# Nanobody design against a bacterial DUF1330 domain-containing protein

Target, a DUF1330 domain-containing protein: MAAYMILDIEVTDPVGFERYTQLAPHALTAYGGSCVARGGRTETLEGDWVPNRLVILECPDVARAKQWLESPEYREARGLRRQSATTNIVVIDGVA

Starting nanobody, numbered sequentially rather than by an antibody scheme: EVQLVESGGGLVQAGGSLRLSCVASGIIIDFELAAWYRQPPGNERDWVATIYGDSTYYADSVKGRFTVSRDNAKNTLYLQMNSLEPEDTATYYCWDSYIQIWGQGTLVTVSS

All structures and outcomes here are computed predictions, and none comes from measurement.

## Trial 1: Positions 35 and 98

Ala35Val + Tyr98Arg was predicted to weaken binding greatly relative to the starting nanobody, which remained the working design. In the binder, Ala35 of CDR1 had rested against target Glu18, and Tyr98 of CDR3 against the target loop at Gly39 and Gly40. The variant could not be placed reliably. Crowding by valine or repulsion from nearby target arginines might have contributed.

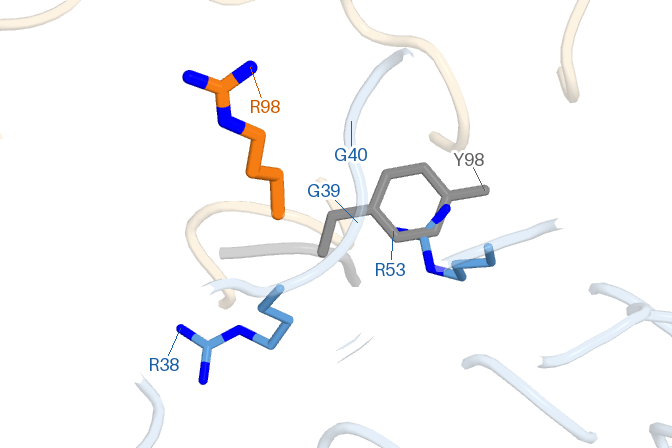
Tyr98Arg is shown near target Arg38, Gly39, Gly40 and Arg53, with the old side chain gray, the new one orange and target residues blue. In every panel, a dashed line is a polar contact in that particular model; the text counts only contacts that most of the models share.

## Trial 2: Positions 50 and 98

Thr50Tyr + Tyr98Phe sharply weakened predicted binding and was dropped. Binder Thr50, in CDR2, had only grazed target Pro14, Val15 and Glu18, and a tyrosine ring may not have fitted there. Phenylalanine kept the ring at position 98 but lacked its hydroxyl. No dependable complex emerged, and the two effects could not be separated.

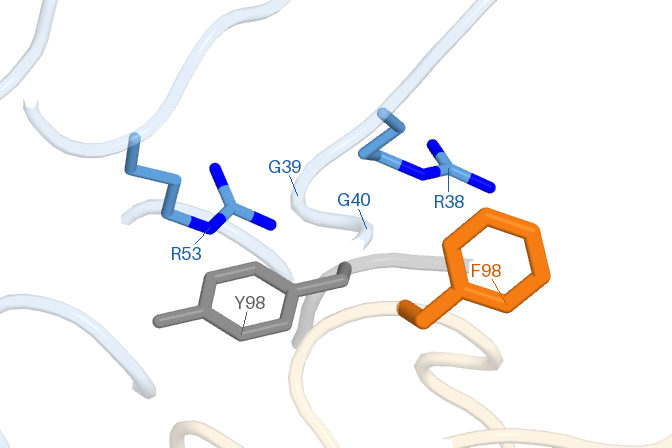
Tyr98Phe is shown with target Arg38, Gly39, Gly40 and Arg53.

## Trial 3: Positions 35 and 50

Ala35Met + Thr50Val was predicted to weaken binding and was not kept. Methionine reached target Val15 as well as Glu18, and valine packed against target Pro14. However, binder Leu33 traded target Phe17 and Glu18 for Val11, and framework Tyr37 lost its hydrogen bond to target Gln22. The added packing seemed to come at the expense of neighboring interactions.

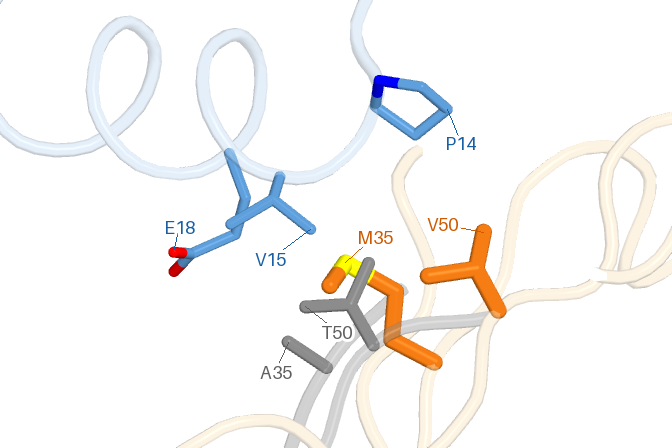
Ala35Met + Thr50Val is shown with target Pro14, Val15 and Glu18.

## Trial 4: Positions 95 and 97

A large predicted weakening of binding followed Trp95Phe + Ser97Lys, so the working design stood. Both original CDR3 residues had hydrogen-bonded to target Thr21. Trp95 had also covered target Glu18 and Gln22, while the Ser97 backbone bonded to target Arg53. The variant's placement was uncertain. A long, positive lysine may have suited this spot poorly, but it was not tested alone.

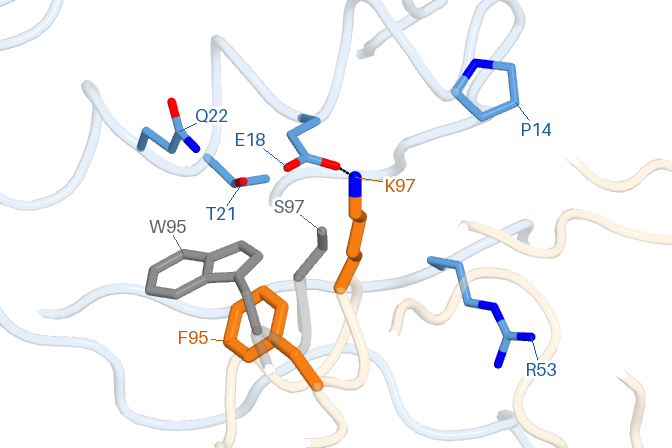
Trp95Phe + Ser97Lys is shown with target Glu18, Thr21, Gln22 and Arg53.

## Trial 5: Position 50

Thr50Asp alone was predicted to weaken binding severely and was discarded. No credible binding arrangement remained. Threonine had sat at the edge of contact with target Pro14, Val15 and Glu18, so aspartate probably put a negative charge beside both nonpolar groups and another carboxylate.

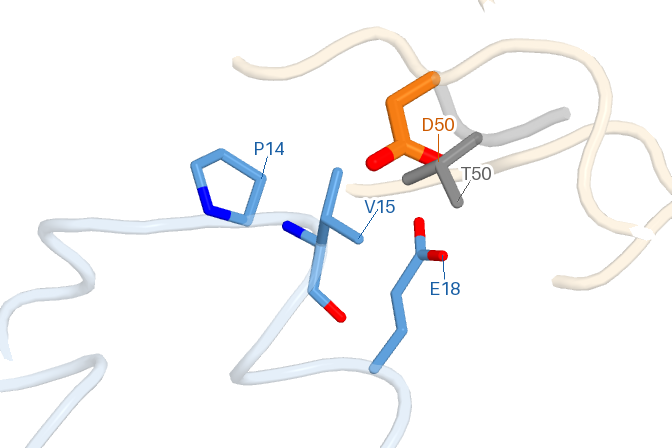
Thr50Asp is shown with target Pro14, Val15 and Glu18.

## Trial 6: Position 57

Tyr57Trp left predicted binding essentially unchanged, and tyrosine stayed. Either ring at this CDR2 position lay against target Pro14 and Val15. The larger indole found no new partner, suggesting that a single ring already covered this small hydrophobic patch.

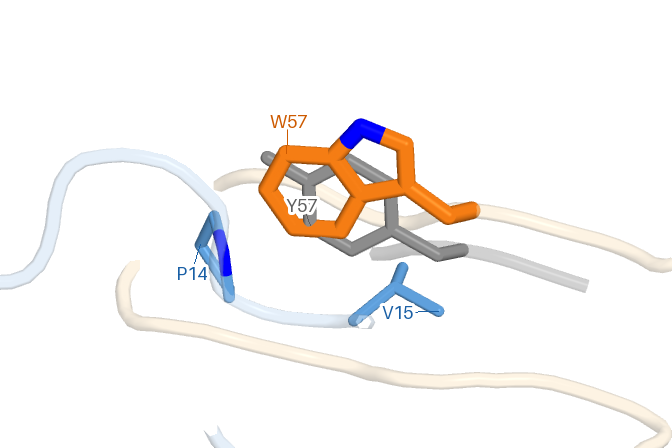
Tyr57Trp is shown with target Pro14 and Val15.

## Trial 7: Positions 57 and 95

Tyr57Phe + Trp95Phe was predicted to strengthen binding and became the working design. Binder Phe57 still covered target Pro14 and Val15. Binder Phe95 retained the packing against target Glu18, Thr21 and Gln22, but lost tryptophan's hydrogen bond to Thr21. That bond was evidently dispensable here, although the contacts neither explained the gain nor showed which replacement supplied it.

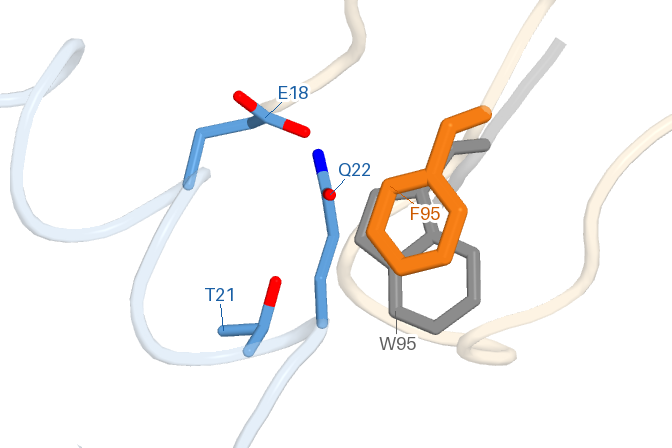
Trp95Phe is shown with target Glu18, Thr21 and Gln22.

## Trial 8: Positions 57 and 97

With Phe57Asp + Ser97Ala, predicted binding weakened drastically, and the pair was set aside. The model gave no trustworthy complex. Aspartate replaced the ring over target Pro14 and Val15 with a charge, while alanine removed the hydroxyl available to target Thr21. Either loss could have mattered.

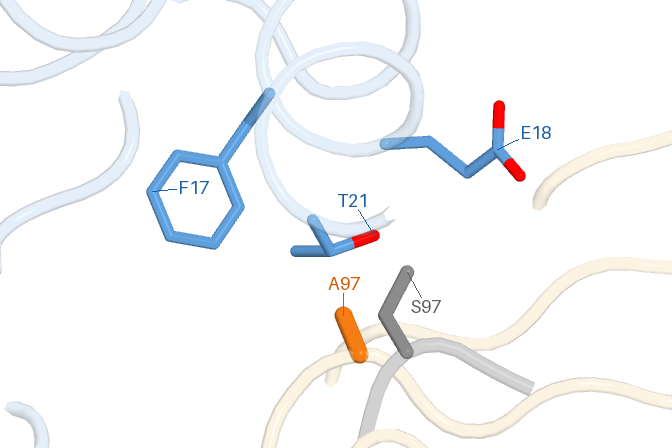
Ser97Ala is shown with target Phe17, Glu18 and Thr21.

## Trial 9: Position 98

Tyr98Asp strengthened predicted binding and was carried forward. In the working design, tyrosine had packed against target Arg38 and hydrogen-bonded to it through the backbone. Aspartate kept that bond, touched target Gly39 and formed a salt bridge with target Arg53. Because this replacement came alone, the gain was its own, probably reflecting a better match to this positively charged region.

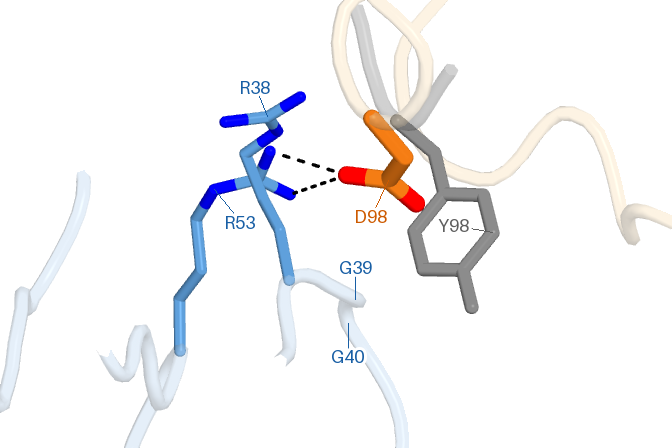
Tyr98Asp is shown with target Arg38, Gly39, Gly40 and Arg53.

## Trial 10: Positions 52 and 97

Tyr52Glu + Ser97Asn was predicted to weaken binding substantially and went no further. Binder Tyr52, in CDR2, had packed against target Val11 and Pro14, a nonpolar surface ill suited to a carboxylate. Asparagine could still form hydrogen bonds, but was bulkier than serine beside target Thr21. With no reliable placement, both explanations remained tentative.

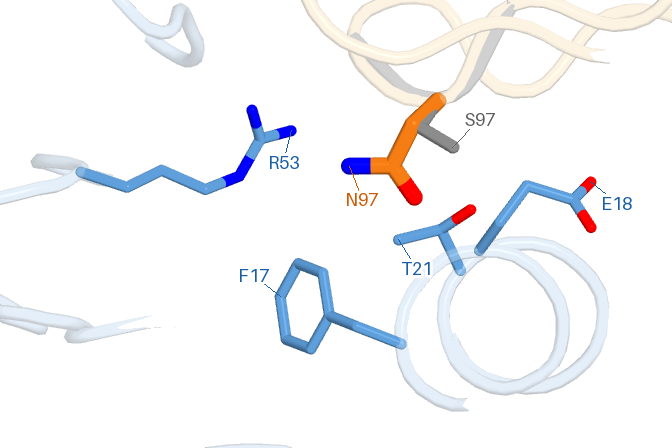
Ser97Asn is shown with target Phe17, Glu18, Thr21 and Arg53, with the variant laid onto the earlier design's pose.

## Trial 11: Positions 95 and 100

Phe95Trp + Gln100Leu weakened predicted binding, leaving the working design as it was. Tryptophan regained contact with target Glu18 and the hydrogen bond to target Thr21, and the binder's Ser97 backbone bonded to target Arg53 again. In CDR3, Gln100 had hydrogen-bonded to target Arg38 and the Thr21 backbone, whereas leucine only packed against Thr21, Pro25 and Arg38. These mixed changes did not clearly explain the decline.

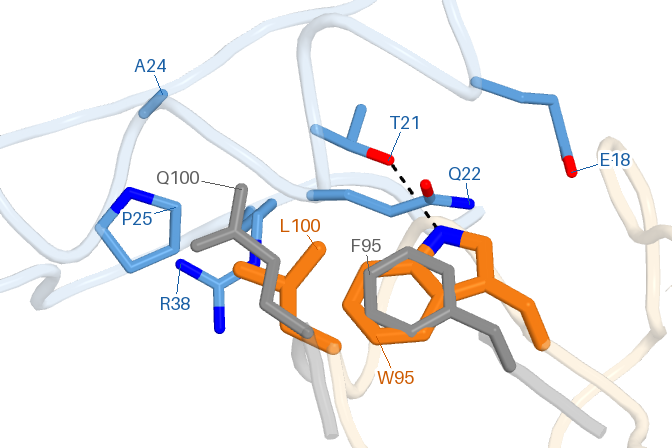
Phe95Trp + Gln100Leu is shown with target Glu18, Thr21, Gln22, Pro25 and Arg38.

## Trial 12: Positions 98 and 100

Predicted binding strengthened with Asp98Asn + Gln100Leu, which became the working design. Asparagine exchanged the salt bridge with target Arg53 for a hydrogen bond, added another to the target Gly39 backbone, and kept the backbone bond to target Arg38. Leucine again packed against target Thr21, Pro25 and Arg38. Meanwhile, binder Tyr37 stopped packing against target Gln22, and binder Phe95 against Thr21.

Leucine had now appeared in both a favorable and an unfavorable pair, so the credit belonged only to the combination.

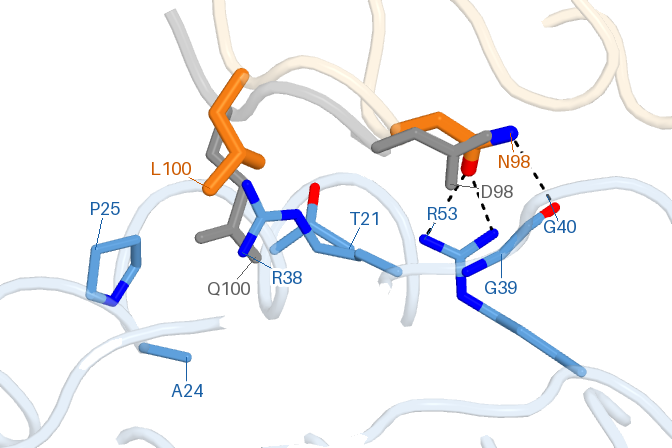
Asp98Asn + Gln100Leu is shown with target Thr21, Pro25, Arg38, Gly39 and Arg53.

## Trial 13: Position 50

Thr50Trp was predicted to weaken binding greatly and was rejected. The nanobody no longer had a well-defined position on the target. Threonine's faint contact with target Pro14, Val15 and Glu18 apparently did not mean there was room for an indole. Together with the aspartate result, this suggested limits on both size and charge.

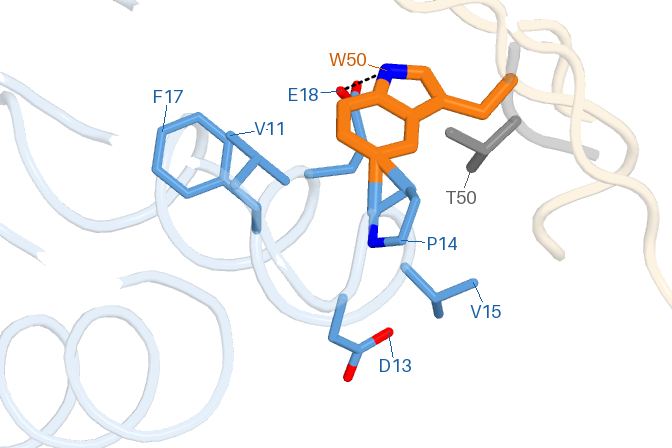
Thr50Trp is shown with target Pro14, Val15, Phe17 and Glu18.

## Trial 14: Positions 33 and 52

Leu33Ile + Tyr52Ser brought a steep weakening of predicted binding and was not adopted. In CDR1, isoleucine preserved leucine's contacts with target Phe17 and Glu18. Serine still touched target Pro14 but no longer reached Val11, while binder Phe95 regained target Glu18. Loss of the aromatic surface at position 52 was a plausible cause, though isoleucine's different branching could also have contributed.

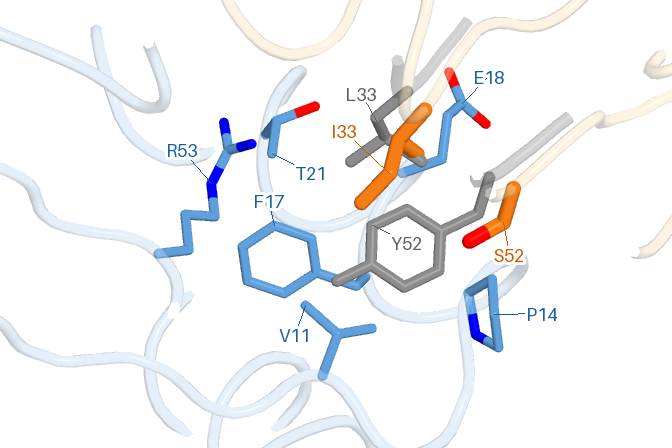
Leu33Ile + Tyr52Ser is shown with target Val11, Pro14, Phe17 and Glu18.

## Trial 15: Positions 57 and 100

Phe57Tyr + Leu100His was predicted to weaken binding, so phenylalanine and leucine stayed. Tyrosine covered the same target Pro14 and Val15. Histidine kept contact with target Pro25 and Arg38 and added a hydrogen bond to Arg38, but lost leucine's packing against target Thr21. The new bond was not enough to make this more polar pair favorable.

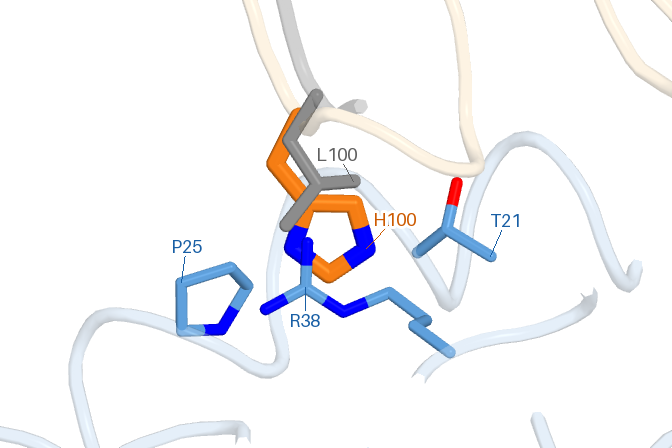
Leu100His is shown with target Thr21, Pro25 and Arg38.

## Trial 16: Position 97

On its own, Ser97Tyr greatly weakened predicted binding and was dropped. Tyrosine gave up serine's interactions with target Thr21. It instead packed against target Phe17 and Glu18, hydrogen-bonded to the target Pro14 backbone, and bonded through its own backbone to target Arg53.

Elsewhere, binder Asp30 reached target Arg41 and binder Thr50 packed against Pro14. However, binder Leu33 and Ala35 lost Glu18, and binder Tyr37 lost its bond to target Gln22. The large ring appeared to shift the interface, and its new contacts did not compensate.

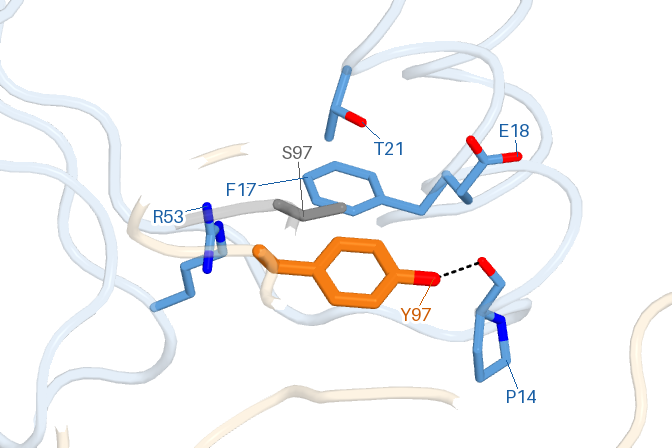
Ser97Tyr is shown with target Pro14, Phe17, Glu18, Thr21 and Arg53.

## Trial 17: Positions 28 and 95

Ile28Gly + Phe95Trp was predicted to weaken binding sharply, and the working design was retained. Binder Ile28 had no consistent target contact, while Phe95 had rested on target Gln22. The variant's placement was unreliable. Since tryptophan had been compatible with earlier complexes, glycine may have loosened CDR1, but the contacts could not establish this.

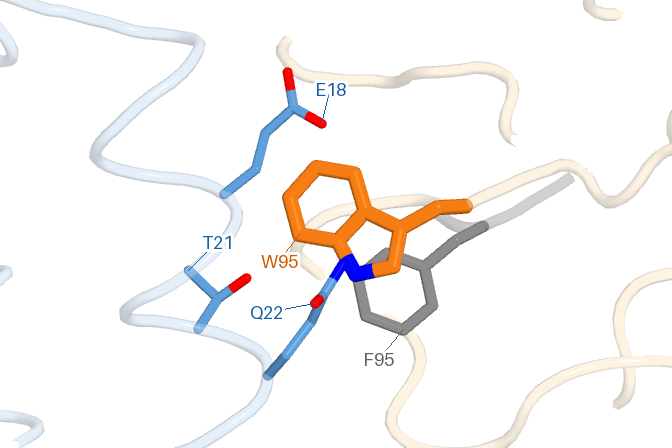
Phe95Trp is shown with target Glu18, Thr21 and Gln22.

## Trial 18: Positions 95 and 97

Binding was predicted to weaken greatly with Phe95Asp + Ser97Gly, which was not kept. Aspartate touched and hydrogen-bonded to target Gln22, but also lay against the like-charged target Glu18. Glycine made a backbone bond to target Arg53 while losing serine's hold on target Thr21. Binder Thr50 moved into contact with target Pro14 and Val15. Charge repulsion and the missing hydroxyl were both plausible costs.

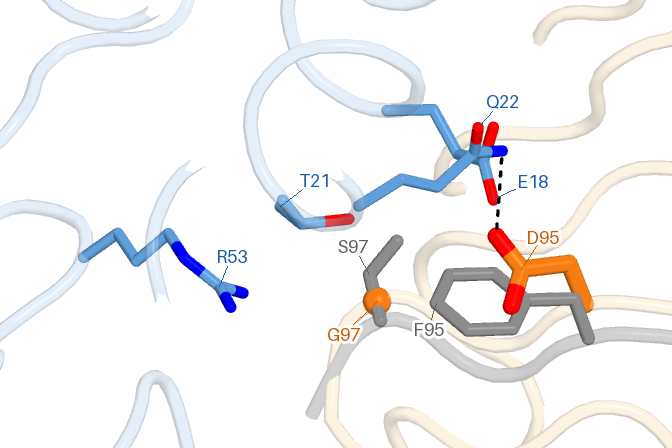
Phe95Asp + Ser97Gly is shown with target Glu18, Thr21, Gln22 and Arg53.

## The final design and the target's preferences

The best design was the one from trial 12, carrying Tyr57Phe + Trp95Phe + Tyr98Asn + Gln100Leu relative to the start. It was predicted to strengthen binding greatly, and its interface was modelled with confidence.

Final sequence: EVQLVESGGGLVQAGGSLRLSCVASGIIIDFELAAWYRQPPGNERDWVATIYGDSTFYADSVKGRFTVSRDNAKNTLYLQMNSLEPEDTATYYCFDSNILIWGQGTLVTVSS

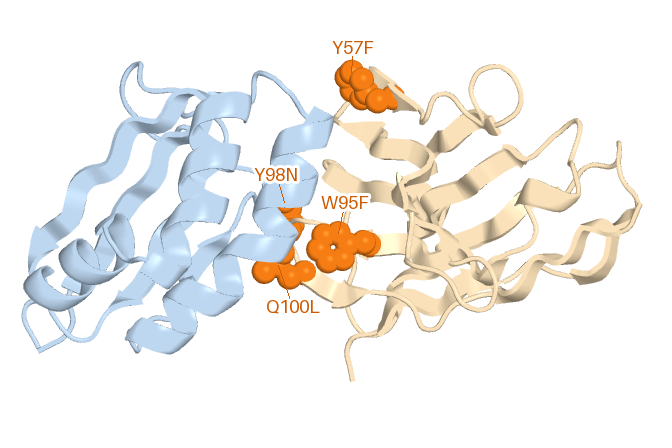
The whole final complex is shown with the target pale blue, the binder pale orange and side chains that differ from the start as orange spheres.

The predictions favored nonpolar cover for target Val11, Pro14 and Val15, supplied by aromatic rings at binder positions 47, 52 and 57. Along the target's helical surface, binder Leu33 and a small Ala35 met Glu18, binder Tyr37 hydrogen-bonded to Glu18 and Gln22, and binder Phe95 and Trp102 packed against Gln22. The framework residues Tyr37, Trp47 and Trp102 were never varied, so their importance rested on contacts alone.

In CDR3, the predictions favored a small hydroxyl side chain at position 97 for target Thr21. Position 98 suited a short hydrogen-bond acceptor facing target Arg38, Gly39 and Arg53, either aspartate or, paired with Leu100, asparagine. That leucine provided nonpolar contact with target Thr21 and Pro25.

The clearest things to avoid, each predicted to weaken binding on its own, were aspartate or tryptophan in place of binder Thr50 and a bulky ring in place of Ser97. Paired replacements also argued, less directly, against acidic residues at binder positions 52, 57 and 95 and basic ones at 97 and 98. Overall, the predictions favored preserving the close fit along the target helix while matching polar groups to the neighboring arginines.